# A minibinder on the strand and loop of an Fe2OG dioxygenase domain

The starting design is a 63-residue minibinder that lays a strand and a helix against its target, a metazoan Fe2OG dioxygenase domain-containing protein. All structures here are predicted, and each effect comes from comparing computed interfaces, with nothing measured.

Target sequence: MDWESYECPPTIYYVPNFITLEEESEILQAVDKTPKPRWTQLSNRRLINYGGIPHSKGMIAEDIPSWLNQYVACINQLQLYENGIQANHVLINEYLPCQGIMPHLDGPLFYPTIATISCGSHTILEYYDQVESNTSDSSSLLVRQHKTKILLEPRSLLVVKNDMYHKYLHSIAELESDVIDDDVANLPLLTNVNIGDVLPRTKRISLTIRHVPKTSKMKIKIV

Starting binder sequence: MKPFEGVLTRLWITFKSGRRITVEVTDIETDITDSDDLVELVSDYLSAKFNDEWVDVAYEIFN

Predicted complex (target, then binder):
């Protein structure tokens, strides 16, 4: 794949229509059939960990179900990692309208290249720089400064590497709709989206596919 | 990744809810060398699975 043509901005890669309408429908159906106890409900979204639960002492490896593992295999074929490394973790997030996630970094437990497949609704992913403020005396404070937006269309692939993984905070604002402006960095790669458009949010499902380097294998039996 | 020298680990875990379980852990392949760290990893994993924080754990390891 010619990754240079998908770069917008450095070091983000955006591939529209990475999965088909049929594949999207299959993902949404499988997610809808997932029992409620598999979900972790947070204040502003719900999520599922597959492949294991990341932990600072390592992740206890679990099998990924076959319907999901086919997409992990698709990501592995892109060879986004160093030699011999394969994705072993999928985080599924569900966002309803007005839901989001506060500015954050994904942190040190993952290989610093991640891939996200988006299903259902679009969203806007916002990135922030932290810069010093010199409005006080000799002390400095880090101030969050808006850097860029990325529009994530249904069926798209987002790959985040390097500085965009490590350095810049990212968030999804708690909105019902998004107004498209020229701050959306991936506009040249978008289909049927124009500046000034108002895109209403609906339910979004994301699959974030990652490699966790620190793992353990074991059999756990409750007696 | 290496087989853990303790081969068989048994844990007795008490959760915040009052639930108590006995867990057998076998076929361990890990880079973890400290048994307390391994036991904490398993206990935290089960806490997440049960949505119930562990409050006490004891364990046994065989050579």
């Amino acid at each position: 794949m010619d990754w240079e043509s998908y770069e917008c901005p450095p070091t983000i890669y955006y591939v529209p229509n990475f999965i088909t309408l049929e594949e999207e429908s299959e993902i949404l159906q499988a997610v809808d059939k997932t029992p409620k106890p598999r979900w972790t409900q947070l204040s502003n979204r719900r999520l599922i960990n597959y492949g294991g639960i990341p932990h600072s002492k390592g992740m206890i490896a679990e099998d990924i179900p076959s319907w999901l593992n086919q997409y992990v295999a698709c990501i592995n074929q892109l060879q986004l990692y160093e030699n011999g490394i394969q994705a072993n973790h999928v985080l599924i997030n569900e966002y309803l309208p007005c839901q989001g996630i506060m500015p954050h970094l994904d942190g040190p437990l993952f290989y610093p290249t991640i891939a996200t497949i988006s299903c259902g609704s679009h969203t806007i992913l916002e990135y922030y720089d932290q810069v010093e403020s010199n409005t006080s005396d000799s002390s400095s404070l880090l101030v969050r400064q808006h850097k860029t937006k990325i529009l994530l269309e249904p069926r798209s692939l987002l790959v985040v590497k390097n500085d965009m993984y490590h350095k810049y905070l990212h968030s999804i604002a708690e909105l019902e709709s998004d107004v498209i402006d020229d701050d959306v960095a991936n506009l040249p790669l978008l289909t049927n989206v124009n500046i000034g458009d108002v895109l209403p949010r609906t339910k979004r499902i994301s699959l974030t596919i990652r490699h966790v380097p620190k793992t353990s294998k074991m059999k756990i039996k409750i007696v | 990744m290496k087989p853990f020298e303790g081969v068989l680990t048994r844990l007795w875990i008490t959760f915040k809810s009052g639930r108590r379980i006995t867990v057998e852990v076998t076929d361990i392949e890990t880079d973890i060398t400290d048994s307390d760290d391994l036991v904490e990893l398993v206990s935290d994993y089960l806490s997440a699975k049960f949505n119930d924080e562990w409050v006490d754990v004891a364990y046994e390891i065989f050579n």

The binder's second strand and the loop after it run along the target's C-terminal stretch, Ser216 to Val223, making backbone hydrogen bonds from Thr22, Glu24, Thr26 and Glu29. The binder's helix covers hydrophobic side chains of that stretch and reaches a target loop carrying His55, Lys57, Gly58, Ile60 and Glu62.

Each design below is made from, and compared with, the best one so far, called the parent.

## The binder's loops and the start of its helix

K16R leaves predicted binding essentially unchanged. Binder position 16 lies in a loop where neither lysine nor arginine keeps a steady contact with the target. The positive charge is also conserved, so the interface has little to respond to. The starting design remains the parent.

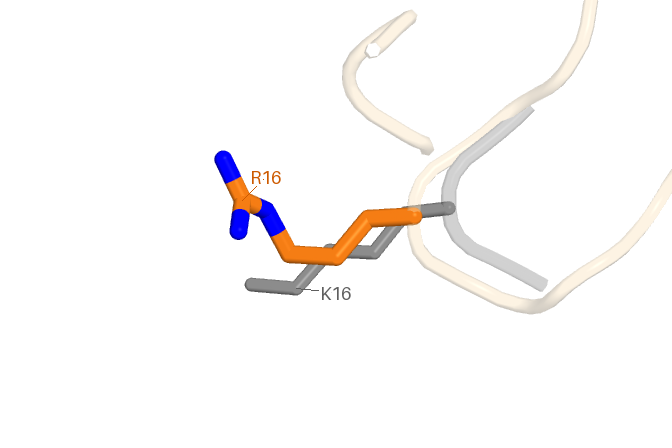
K16R is shown with no target residue near enough to draw; in the close-ups, old side chains are gray, new ones orange and target residues blue. The close-ups each come from a single predicted structure, whose polar contacts are dashed; the description keeps to bonds found in a majority of the models.

With I28M and D37E together, predicted binding is weaker. In the binder's loop, Ile28 only grazes the target's Lys217 and Met218, whereas Met28 packs against Met218. On the helix, Glu37 rests against the target's Lys57 as Asp37 did. The binder's Val23 and Glu29 even gain packing, so the contacts do not explain the decline, and either substitution could be responsible. Neither is kept.

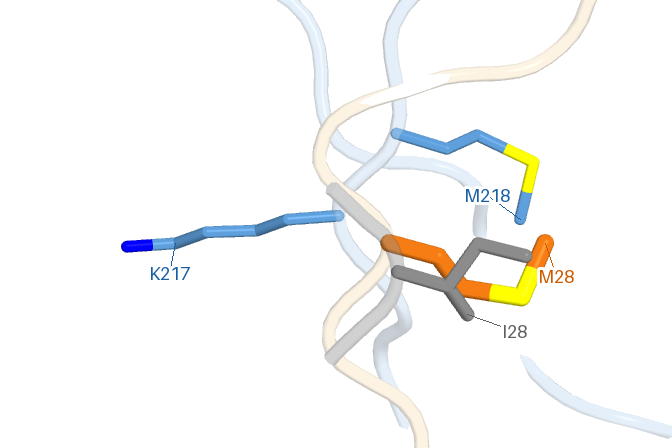
I28M is shown with the target's Lys217 and Met218.

## The paired strands and their surroundings

The design combining E24G and L41I is strongly disfavored by the calculation. It has no reliable bound structure from which to read new contacts. In the parent, the binder's Glu24 pairs its backbone with the target's Lys221 and packs on Val223, while Leu41 sits against the target's His55, Gly58 and Ile60. Glycine tends to loosen a strand, and isoleucine branches closer to the backbone than leucine, changing its fit. Either could do harm, and both are dropped.

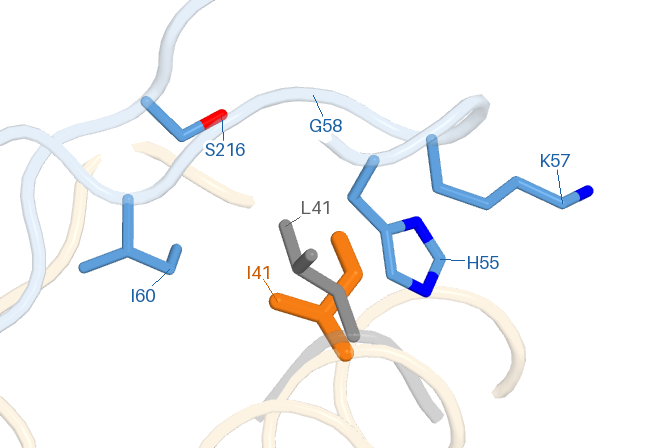
L41I is shown with the target's His55, Lys57, Gly58, Ile60 and Ser216.

E24L makes predicted binding stronger. The binder's Leu24 keeps both the backbone hydrogen bond to the target's Lys221 and the packing on Val223. The partners are the same, but leucine plausibly offers valine a better nonpolar surface than a charged glutamate does. Elsewhere, the binder's Asp37 gains a salt bridge to the target's Lys57, which may contribute. This design becomes the parent.

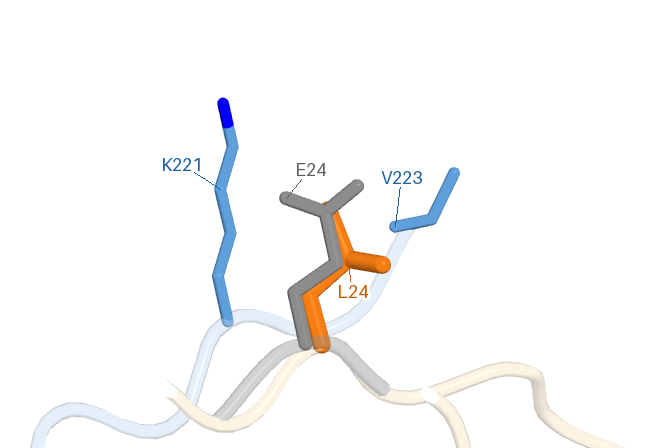
E24L is shown with the target's Lys221 and Val223.

The calculation disfavors T30Q. In the binder's loop, Thr30 hydrogen-bonds to the target's Ser216, while the longer Gln30 merely packs against it. The binder's Glu40 also loses its packing and salt bridge with the target's Lys57. New packing from the binder's Leu38, Leu41 and Ala48 apparently does not make up for these polar interactions. Thr30 stays.

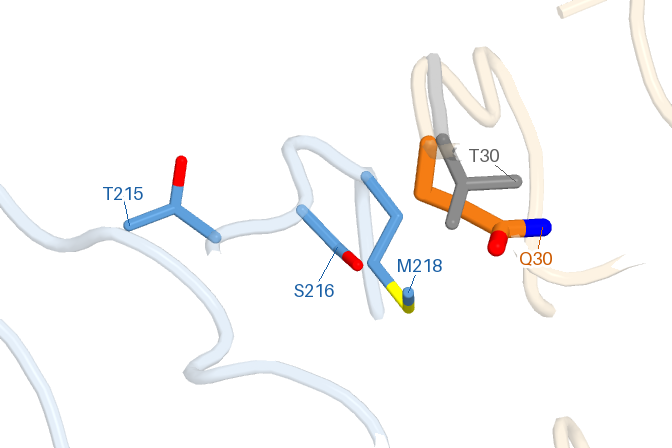
T30Q is shown with the target's Thr215, Ser216 and Met218.

For L24K, predicted binding is weaker. The binder's Lys24 still pairs with the backbone of the target's Lys221 and packs on Val223, so the contacts alone do not distinguish it from leucine. Both glutamate and lysine now trail leucine here, suggesting that this spot prefers a nonpolar side chain to a charge of either sign. The parent keeps Leu24.

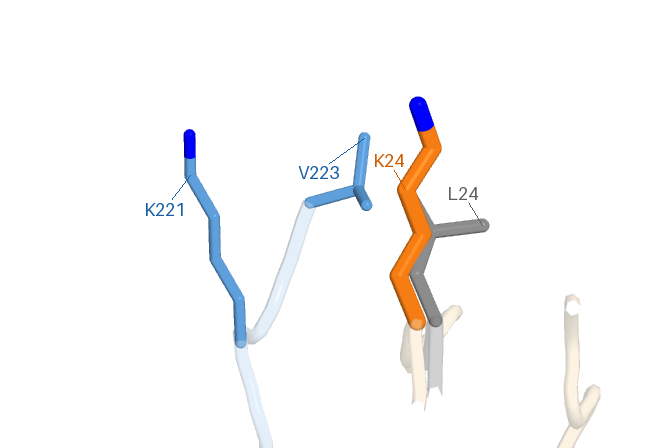
L24K is shown with the target's Lys221 and Val223.

T22S with F50M makes little difference to the calculation. The binder's residue 22 bonds to the target's Val223 through its backbone, which serine does as well as threonine. On the helix, Phe50 packs on the target's Ile222, whereas Met50 makes only glancing contact. That looser fit carries no evident cost in this pair, but the parent is retained.

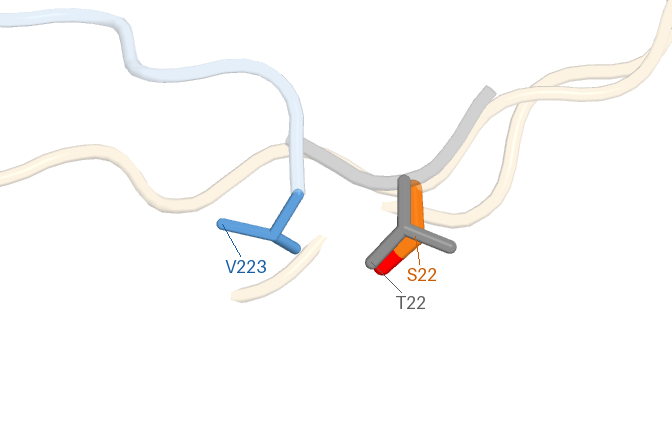
T22S is shown with the target's Val223.

## The helix and the target's loop

E40W and Y45R together are favored by the calculation. The binder's Glu40 had packed and formed a salt bridge with the target's Lys57; Trp40 gives up the charge pair and lays its ring against His55 and Lys57. The binder's Tyr45 had packed on the target's Ile60, Glu62 and Ile220 and hydrogen-bonded to Glu62. Arg45 packs on Ile53 and Ile60 and forms a salt bridge with Glu62.

Arginine seems suited to this patch, since its hydrocarbon stem can lie on isoleucines while its charged tip meets a carboxylate. Meanwhile, the binder's Lys49 gives up its own salt bridge to the target's Glu62 and packs on Ile222. This design cannot apportion the gain between the two substitutions, and both pass into the new parent.

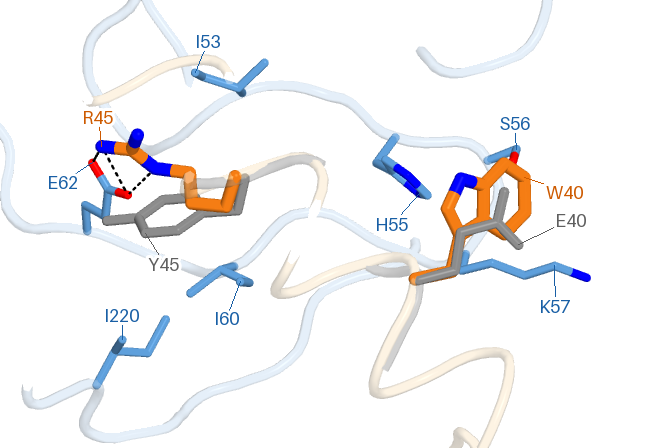
Y45R and E40W are shown with the target's Ile53, His55, Ser56, Lys57, Ile60, Glu62 and Ile220.

With D37L and A48S, predicted binding is much weaker. The model no longer places the binder with confidence. In the parent, the binder's Asp37 packs against the target's Lys57 and forms a salt bridge that leucine cannot make, while Ala48 only brushes the target's Ile53. Losing the charge pair is a plausible cause, but serine is also less favorable in a helix than alanine, and the effects cannot be separated. Both are discarded.

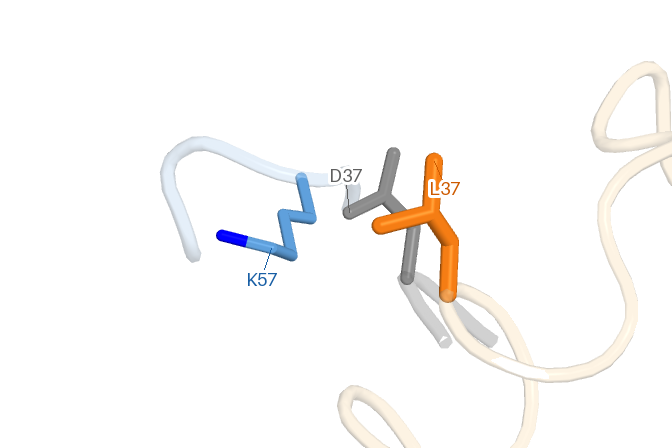
D37L is shown with the target's Lys57.

E5R with W40E comes out about level with the parent in the calculation. The binder's loop position 5 has no lasting target contact with either side chain. The restored Glu40 only skims the target's His55 and Lys57, where Trp40 packed against them. Unless Arg5 compensates indirectly, the tryptophan adds little, which points to Arg45 as the likelier source of the earlier gain. The parent, with Trp40, stands.

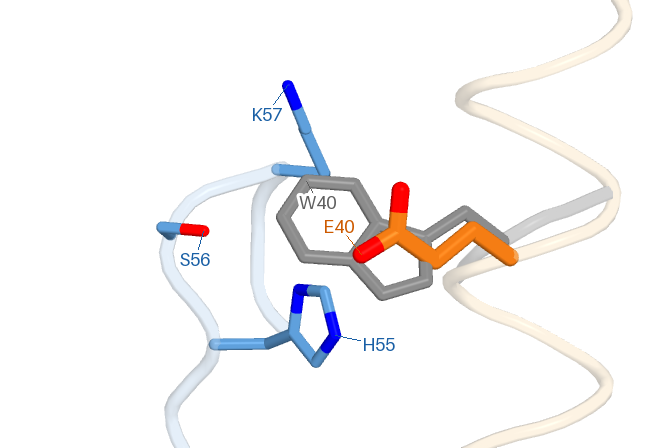
W40E is shown with the target's His55, Ser56 and Lys57.

L46V has no clear effect on predicted binding. The binder's Leu46 lies at the fringe of the target's Ile220 and Ile222, and the smaller Val46 only just reaches Ile220. The binder's Val23 now packs on both isoleucines, perhaps offsetting any small loss. The substitution is not carried forward.

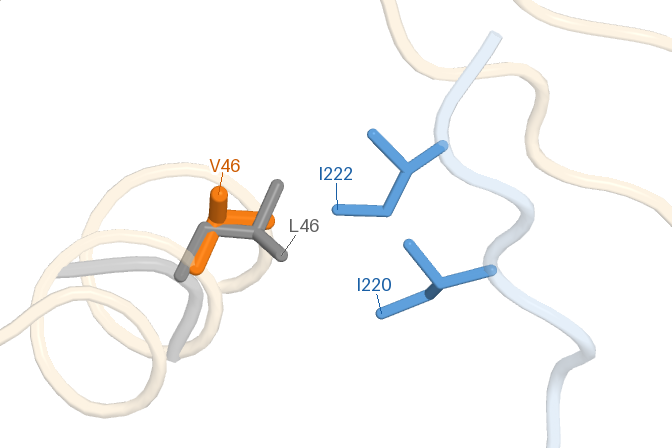
L46V is shown with the target's Ile220 and Ile222.

Predicted binding is far weaker with L41A. The binder's Leu41 packs on the target's His55, Gly58 and Ile60, whereas Ala41 makes only marginal contact with His55, Lys57 and Ile60. Because glycine has no side chain, it leaves room for a partner to approach closely, and alanine is probably too short to fill that space. New packing between the binder's Ala48 and the target's Ile53 does not rescue the design, so Leu41 stays.

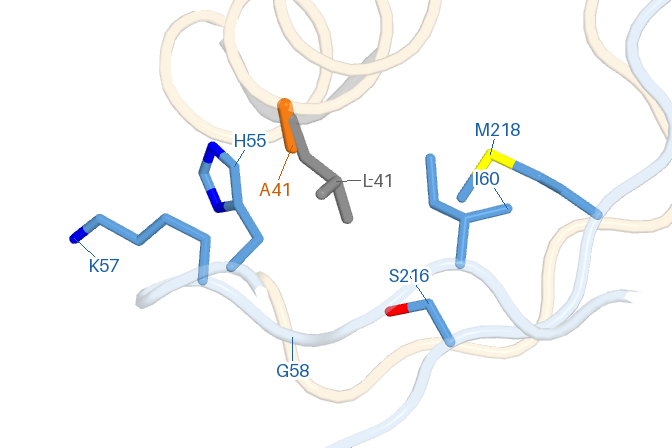
L41A is shown with the target's His55, Lys57, Gly58, Ile60, Ser216 and Met218.

L41E is heavily disfavored by the calculation. No dependable bound arrangement emerges. Glutamate has the reach that alanine lacks, but it would put a charge where the binder's leucine lies snugly against the target's His55, Gly58 and Ile60. Together, the two single substitutions suggest that this position needs both bulk and nonpolar character. The parent is unchanged.

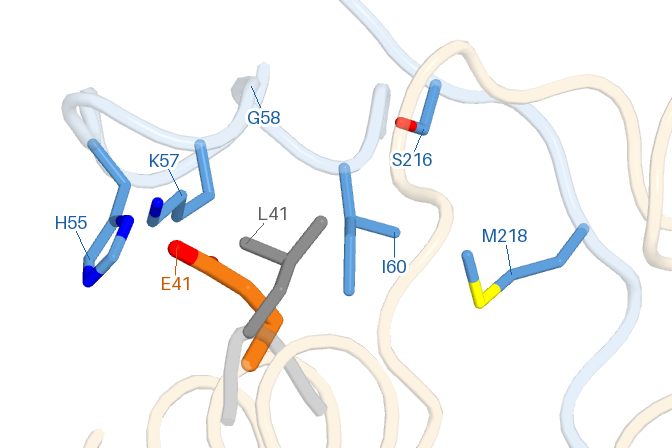
L41E is shown with the target's His55, Lys57, Gly58, Ile60, Ser216 and Met218.

## Along the target's C-terminal strand

L24D gives much weaker predicted binding. The model cannot settle on a complex, so the explanation rests on the parent, where the binder's Leu24 pairs with the target's Lys221 and packs on Val223. Aspartate is short, charged and poorly suited to strands. It may compromise both the packing and the backbone pairing, which the longer glutamate and lysine preserved. Leu24 is retained.

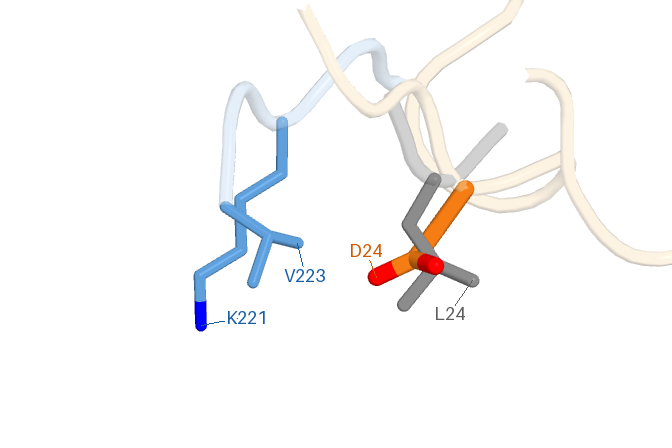
L24D, laid onto the parent's pose, is shown with the target's Lys221 and Val223.

With E29Q, predicted binding holds about steady. In the binder's loop, glutamine makes the same backbone hydrogen bond and packing with the target's Lys217 as glutamate. The negative charge appears dispensable, even beside a lysine. The parent keeps Glu29.

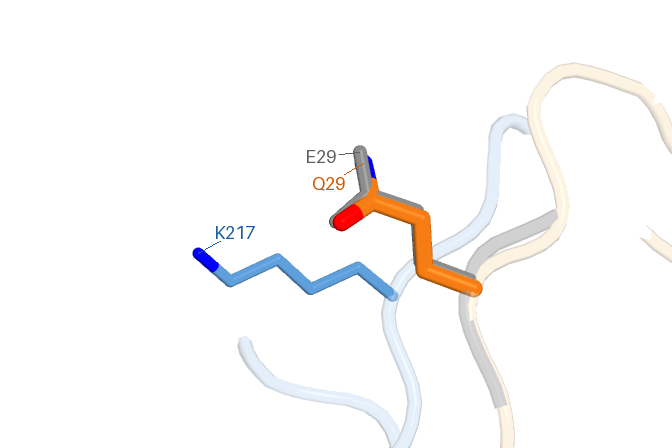
E29Q is shown with the target's Lys217.

The calculation strongly disfavors L24M combined with I28L. The binder's placement becomes too uncertain to assign contacts. In the parent, Leu24 bonds to the target's Lys221 and packs on Val223, while Ile28 lightly touches Lys217 and Met218. Both substitutions preserve nonpolar character, so shape may matter: methionine is more flexible than leucine, and Ile28 might support the binder's own loop. Both designs that alter Ile28 fare worse, but each contains another substitution, so the cause stays open. Neither change is kept.

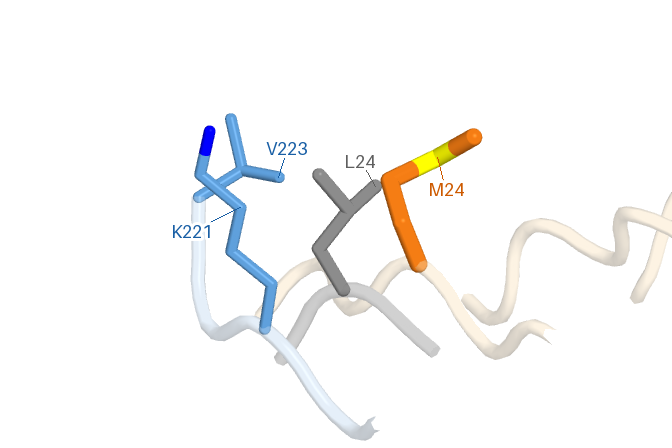
L24M is shown with the target's Lys221 and Val223.

## What the target wants from a binder

The best design overall carries E24L, E40W and Y45R. Its predicted binding is much stronger than that of the starting design, and its interface is modelled with confidence.

Final binder sequence: MKPFEGVLTRLWITFKSGRRITVLVTDIETDITDSDDLVWLVSDRLSAKFNDEWVDVAYEIFN

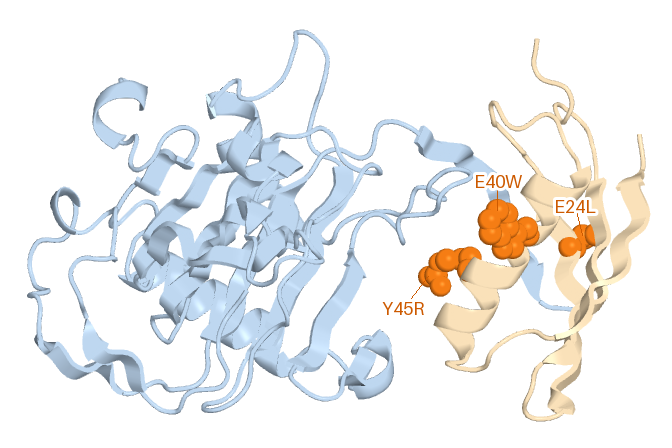
The final complex is shown with the target in pale blue, the binder in pale orange and the side chains that differ from the start as orange spheres.

Along the target's C-terminal stretch, the predictions favor backbone pairing from binder positions 22, 24, 26 and 29, with leucine at 24 against the target's Val223. They also favor the binder's Thr30, which hydrogen-bonds to the target's Ser216, over glutamine. The binder's Val25 and Val42 cover the target's Met218, and Asp27 forms a salt bridge with Lys219, though these three binder positions are untested.

On the helix, the predictions favor Leu41 against the target's His55, Gly58 and Ile60. Arg45, spanning the target's Ile53, Ile60 and Glu62, is probably an asset, and Asp37 is worth keeping beside the target's Lys57, although neither is tested alone. Binder positions 5, 16, 22, 29, 40, 46 and 50 appear to tolerate the alternatives tried.

The substitutions to avoid, by these predictions, are a charged side chain at binder position 24, especially aspartate, and a small or acidic one at 41. Even conservative changes to the binder's Leu24, Ile28 and Leu41 call for caution, since each appears in a strongly disfavored pair.